User: The target is a serine protease from Pseudomonadota, possibly just one domain of it.

Target sequence: MPEHNTAPKWDVALAALAEDEYGKKQVPLKLNDFRRLATEYRIRFDDIMVTLFELVRHGHWRYLDRDGNPVDLPADTLDKLYVNRRLQEVDLQDFDGGWEPLTRAAAG

Starting nanobody, numbered sequentially rather than by an antibody scheme: QLQLVESGGGLVQAGGSMRLSCAASRNIEKFLVGWHRQAPGKQRELVAKIIGERTDYADSVKGRFTISRDNTKNTVYLQMNSLKVEDTAVYYCAAFDFASQQEYWGQGTQVTVSS

Here is the predicted structure of the unmutated complex.
């Protein structure tokens, strides 16, 4: 049998790293926070942000606007951001809100 | 390249305690490190993991097991208290390096809990 029931380790590891940062700051994370994590752990910025958008798409994280209101991101949001062939910080300039994990206990 | 060596396993009576060590051949401070276990005939399962200041545990071991690390010794520990027969397994240390996207595994150490 091929490996089964194993999530991609990259996605799991990046999610854990982001959750650690959220636990330290106790507020929604900003792009600057992810930029700092990318530099500190020698991760490509687009790898962190792609993973974050996927976590939002799958309901594990959410994006909040500047006023703190949850924003439903369309499923093709990431596809539209790849205007320059690679996701770069400039492609995310309109995402000036915050990112936070959704709590497991509230999913009832 | 990274080598991980587990130690500290052995035979222990139910209700007892044991500490496992995972010694790394170089600094693993920025790695996601986890302890996994595999009992005979069962799937390998994550028991505990540590990244930064965050620790997480499988429900079956919460309150009994504690993962910790000493970065000056490049070592991650698993303190196991109130051991039960169902904790019997081979315990493996795994470390994930974000920079290289490589995952490293030790060879495992046997823990046997007798009633």

Reply: Every structure and effect on binding described here comes from computation, not experiment.

User: The first mutant is K30Y+F96W. The binder's Lys30, in CDR1, forms a salt bridge with the target's Glu40 and rests against Tyr41, while Phe96, in CDR3, meets the target's Trp10 and Ala13. Does this mutant outperform the starting design?

Reply: No, it is predicted to underperform, so the starting design remains the parent. No reliable pose emerges to show the new contacts. Losing the lysine's charge could hurt, as could forcing in the larger tryptophan ring, but the two effects cannot be separated.

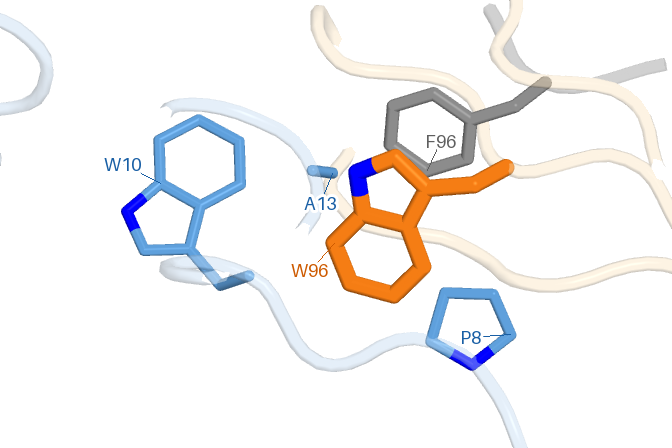
F96W is shown with the old side chain in gray, the new one in orange, and the target's Pro8, Trp10 and Ala13 in blue. In every panel, a dashed line is a polar contact in that particular model; the description keeps to bonds found in a majority of the models.

User: Gly52, in CDR2, only grazes the target's Asp20. Does G52Y retain less predicted affinity than the parent?

Reply: Yes, it is predicted to retain far less, and the change is dropped. The tyrosine's contacts are uncertain. There may be too little room for a ring here, or the loop may need a backbone shape that glycine adopts more easily.

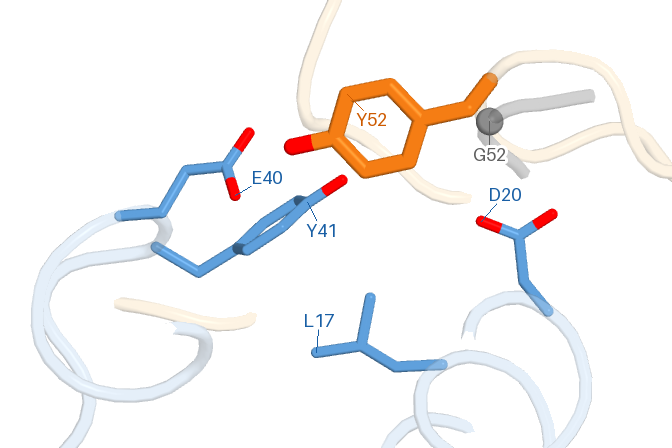
G52Y is laid onto the parent's pose beside the target's Leu17, Asp20, Glu40 and Tyr41.

User: Ala99, in CDR3, sits against Arg42 in a target loop. Is A99M worth synthesizing if my goal is tighter predicted binding?

Reply: No, it is expected to bind far worse, so alanine stays. The mutant cannot be placed with confidence, but a long methionine plausibly overfills a spot that suits a methyl group.

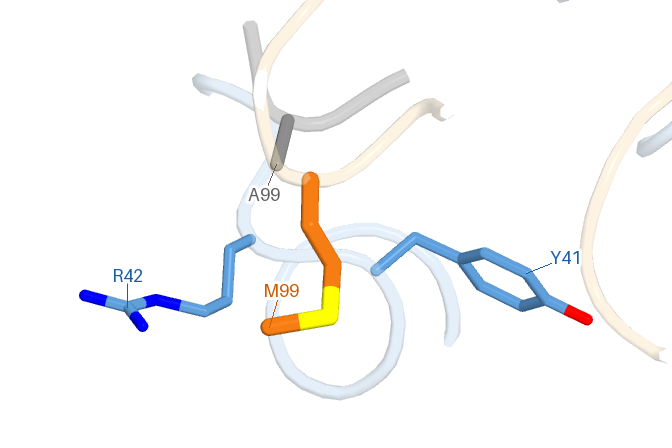
A99M appears with the target's Tyr41 and Arg42.

User: Glu53, in CDR2, makes a backbone hydrogen bond to the target's Asp20 and leans on Lys24. Does E53Y outperform the parent?

Reply: No, its computed binding is weaker, and the parent stands. There is no dependable pose. Tyrosine could in principle keep a backbone bond, so the cost may come from its bulk or from removing a negative charge near the target's Lys24.

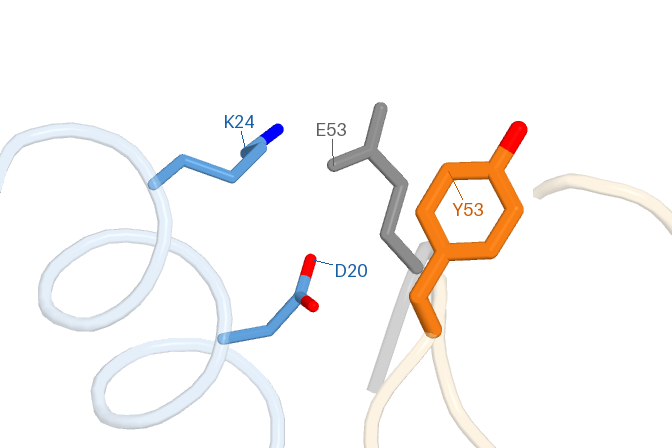
E53Y is drawn with the target's Asp20 and Lys24.

User: A99R replaces the binder's alanine beside the target's Arg42. Is it expected to retain less affinity than the parent?

Reply: Yes, far less by prediction, so it is set aside. Its placement is unresolved, and repulsion between the arginines is possible. However, neutral methionine also fares badly, which points to size as a shared problem.

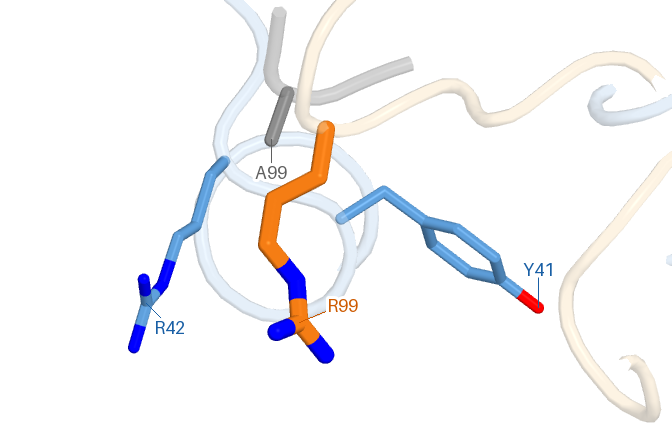
A99R is shown near the target's Tyr41 and Arg42.

User: G52K+A99V alters both the binder's glycine at the edge of the target's Asp20 and its alanine against the target's Arg42. Is it worth making?

Reply: No, it is predicted to bind far worse, and neither change is kept. No convincing complex emerges. Both changes enlarge small residues where added bulk has already been costly, so either or both could be responsible.

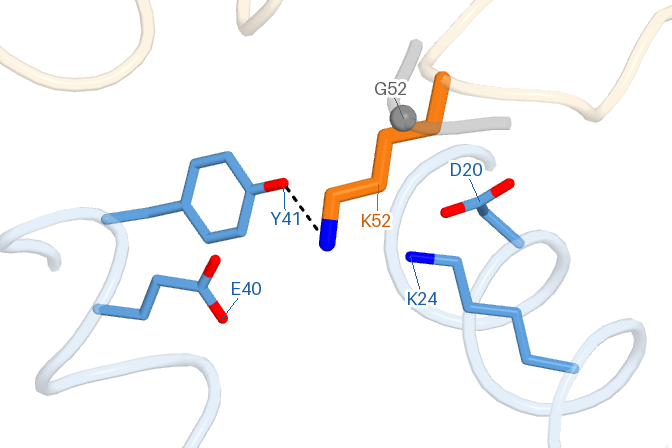
G52K appears with the target's Asp20, Lys24, Glu40 and Tyr41.

User: E53S shortens the binder's glutamate that contacts the target's Asp20 and Lys24. Does it outperform the parent?

Reply: No, it is modelled as a weaker binder, with no trustworthy pose, and Glu53 stays. Since small serine and large tyrosine both lose ground, bulk alone is an unlikely explanation. Both remove the negative charge, which may complement the target's Lys24.

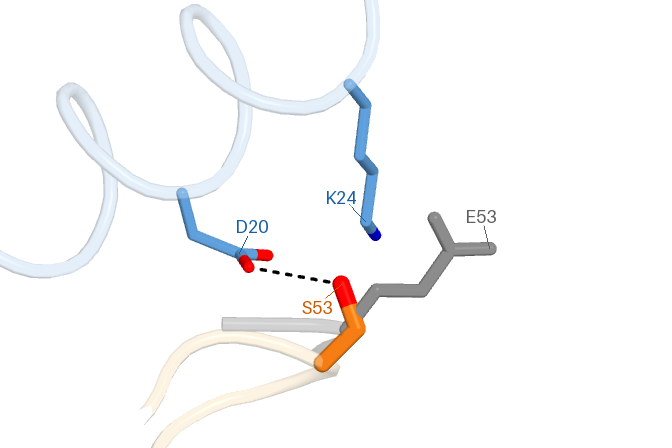
E53S is shown beside the target's Asp20 and Lys24.

User: Phe98, in CDR3, nestles among the target's Trp10, Ala13, Leu14, Leu17, Tyr41 and Ile43. Does F98W retain less computed affinity than the parent?

Reply: Yes, the predicted loss is large, so phenylalanine remains. Where the tryptophan would sit is unclear. This hydrophobic pocket may fit a phenyl ring too closely to accept the larger indole with its polar NH.

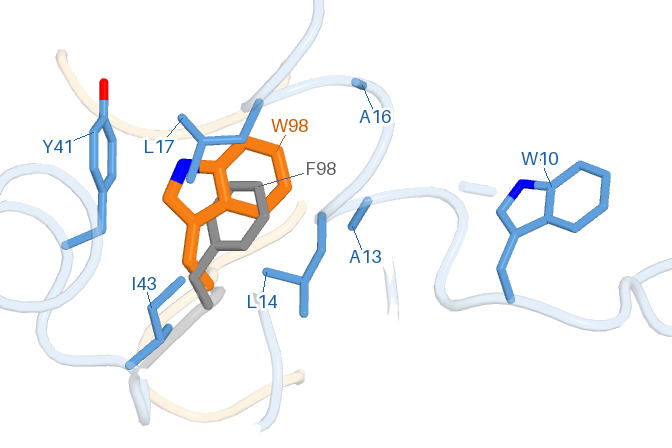
F98W is drawn among the target's Trp10, Ala13, Leu14, Leu17, Tyr41 and Ile43.

User: Arg54, in CDR2, lies against the target's Glu19 and Asp20, with a salt bridge to the former and a backbone hydrogen bond to the latter. Is R54K worth synthesizing, judging by its predicted binding?

Reply: Yes, likely so: predicted binding improves, and this mutant becomes the parent. Lys54 keeps the same packing, salt bridge and backbone bond, so the contacts do not explain the gain. Its positive charge still suits this acidic stretch of helix, and its slimmer tip may fit more comfortably.

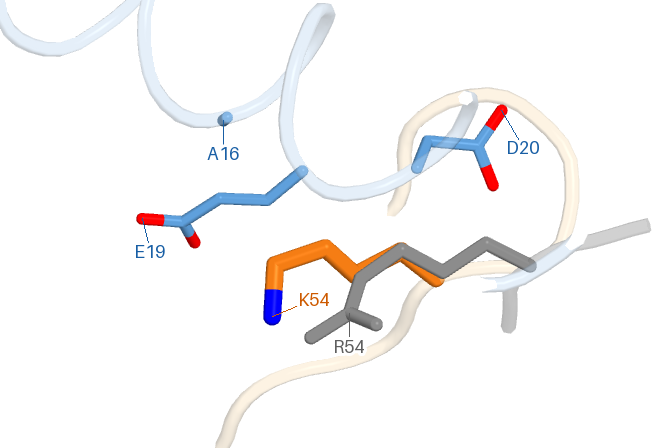
R54K appears with the target's Ala16, Glu19 and Asp20.

User: Next is K30H+I51V. In the new parent, Lys30 pairs with the target's Glu40 and touches Tyr41, while Ile51, in CDR2, meets the target's Ala16, Leu17 and Tyr41. Does the mutant outperform this parent?

Reply: Yes, it is predicted to bind better, and both changes carry forward. His30 replaces the salt bridge with a hydrogen bond to the target's Glu40 and still rests against Glu40 and Tyr41. Val51 keeps the hydrophobic contact with the target's Ala16 and Leu17 but no longer reaches Tyr41. The shorter side chains may settle better around that tyrosine, though neither change can be credited alone.

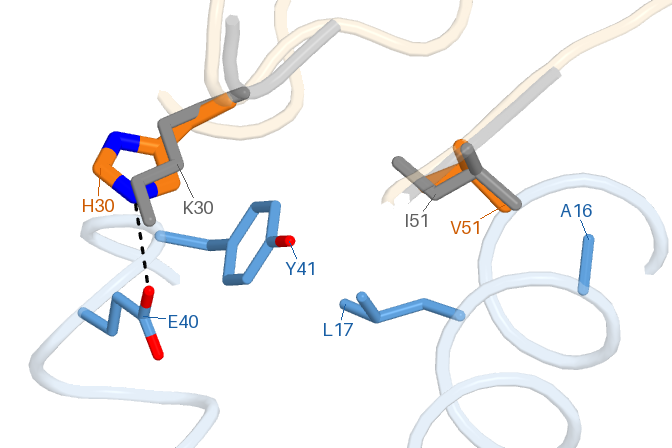
K30H+I51V is shown with the target's Ala16, Leu17, Glu40 and Tyr41.

User: A99G removes the binder's methyl group that touches the target's Arg42. Is it predicted to retain less affinity than the parent?

Reply: Yes, it is computed to retain less, so Ala99 is kept. Gly99 only skims the target's Tyr41 and Arg42. The methyl group probably supplies useful packing, and glycine may also loosen CDR3. Given the heavier losses with methionine and arginine, alanine seems about the size this spot accepts.

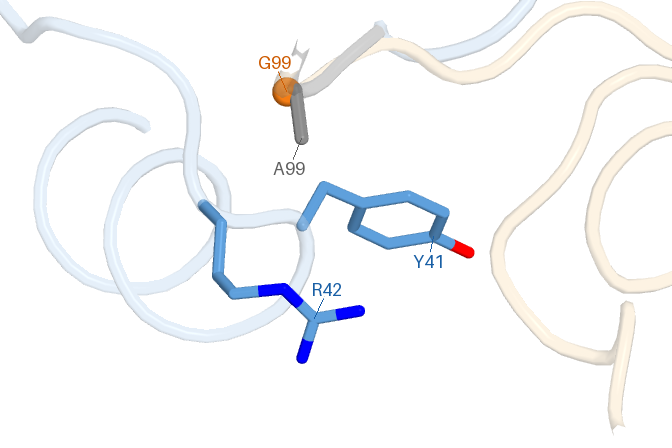
A99G is drawn beside the target's Tyr41 and Arg42.

User: F98I replaces the binder's ring in the pocket lined by the target's Trp10, Ala13, Leu14, Leu17, Tyr41 and Ile43. Is it worth making?

Reply: No, it is expected to bind far worse, and the parent is unchanged. Ile98 still reaches the target's Ala13, Tyr41 and Ile43 but loses Trp10, Leu14 and Leu17 along the helix. Although hydrophobic, the short, branched side chain apparently cannot span the pocket as the ring does.

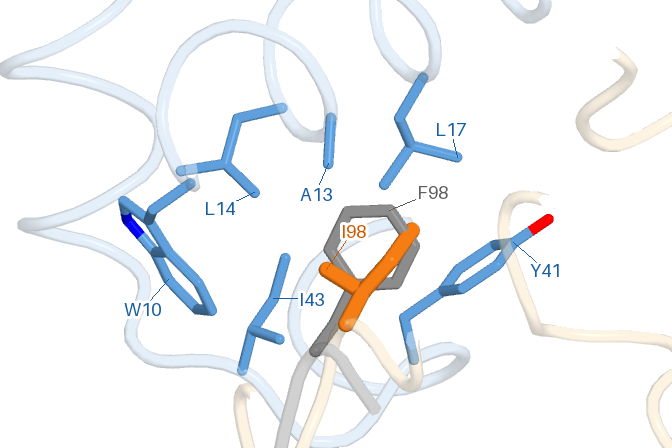
F98I appears among the target's Trp10, Ala13, Leu14, Leu17, Tyr41 and Ile43.

User: The binder's His30 hydrogen-bonds to the target's Glu40 and touches Tyr41, while its Gly52 just brushes the target's Asp20 and Tyr41. Does H30Y+G52R outperform the parent?

Reply: No, it is predicted to underperform by a wide margin, and both changes are discarded. Tyr30 stays against the target's Glu40 and Tyr41 but lacks the hydrogen bond. Arg52 contacts the target's Leu17, Asp20 and Tyr41 and forms salt bridges with Asp20 and Glu21, yet also approaches the positive Lys24. Repulsion, loop strain or the lost hydrogen bond may outweigh the new salt bridges. The result fits the other losses on replacing Gly52, though it does not isolate that change.

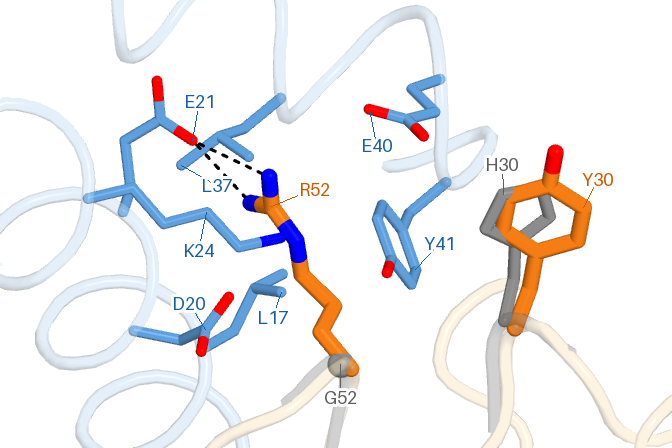
H30Y+G52R is shown with the target's Leu17, Asp20, Glu21, Lys24, Glu40 and Tyr41.

User: F98L puts leucine where the binder's phenylalanine spans the pocket between the target's Trp10, Leu17 and Tyr41. Does it retain less modelled affinity than the parent?

Reply: Yes, its predicted affinity is far lower, so Phe98 stays. Leucine's contacts cannot be assigned reliably. With tryptophan, isoleucine and leucine all faring badly, the pocket seems to select for the size and flat shape of a phenyl ring.

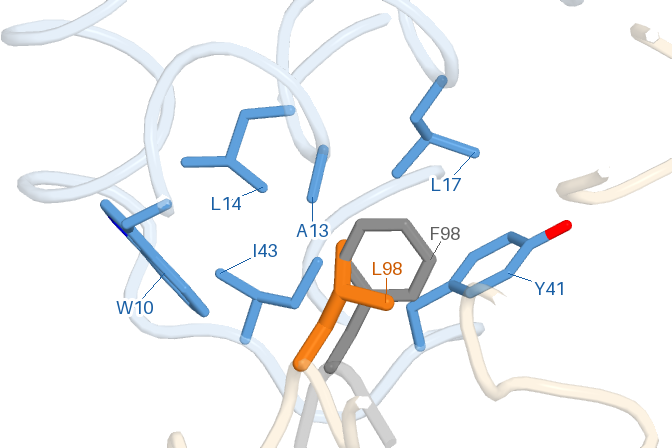
F98L is drawn with the target's Trp10, Ala13, Leu14, Leu17, Tyr41 and Ile43.

User: Leu32, in CDR1, rests on the target's Ala13. Does the computed binding of L32T make it worth synthesizing?

Reply: No, it is expected to bind far worse, and leucine is retained. The mutant has no well-defined pose. The binder's Phe96 and Phe98 also meet that alanine, so a shorter, more polar threonine may open a gap in a shared hydrophobic cluster.

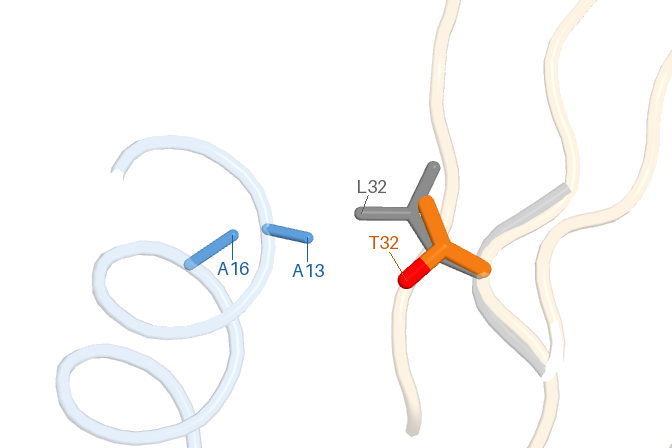
L32T is laid onto the parent's pose near the target's Ala13 and Ala16.

User: Gln101, in CDR3, lies against the target's Trp10. Does Q101R outperform the parent?

Reply: Yes, its modelled binding is stronger, and it becomes the parent. Arg101 keeps the contact with the target's Trp10 and adds a salt bridge to Asp47. The gain likely comes from a side chain long enough to lie along the tryptophan while delivering a positive charge to the aspartate.

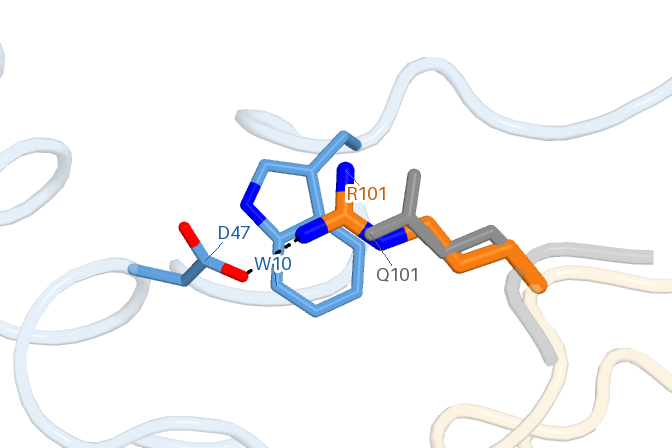
Q101R appears with the target's Trp10 and Asp47.

User: Which design is best overall?

Reply: It is K30H+I51V+R54K+Q101R, which has a confidently modelled interface and is predicted to bind far better than the starting nanobody.

Its sequence is: QLQLVESGGGLVQAGGSMRLSCAASRNIEHFLVGWHRQAPGKQRELVAKIVGEKTDYADSVKGRFTISRDNTKNTVYLQMNSLKVEDTAVYYCAAFDFASRQEYWGQGTQVTVSS

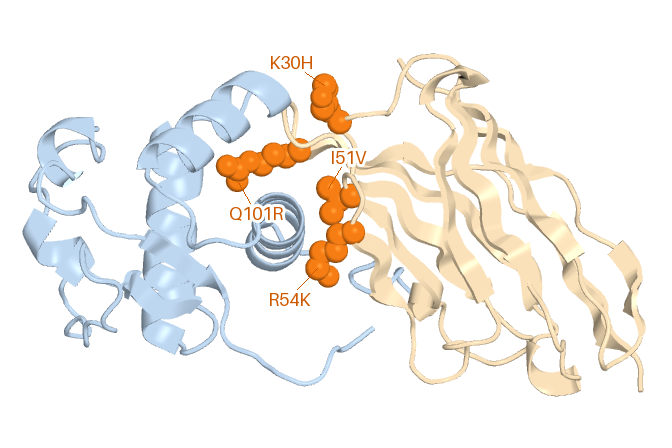
The whole final complex is shown with the target in pale blue, the binder in pale orange, and side chains that differ from the start as orange spheres.

User: What does this target want from a binder?

Reply: The predictions favor a closely fitted hydrophobic center. The binder's Phe98 fills the pocket between the target's Trp10, Ala13, Leu17, Tyr41 and Ile43, while its Leu32, Val51 and Phe96 cover the adjoining helix face.

Around that center, they favor complementary polar side chains on the binder: Lys54 for the target's Glu19, Arg101 for its Asp47, Glu53 near its Lys24, and His30 hydrogen-bonded to its Glu40. CDR2 also holds the target's Asp20 through backbone hydrogen bonds. His30 and Val51 are supported only as a pair.

They also favor keeping the binder's Gly52 and Ala99. The changes to avoid are adding bulk at either position, trimming Ala99 to glycine, removing Glu53's charge, making Leu32 small and polar, or exchanging Phe98 for a larger ring or an aliphatic side chain.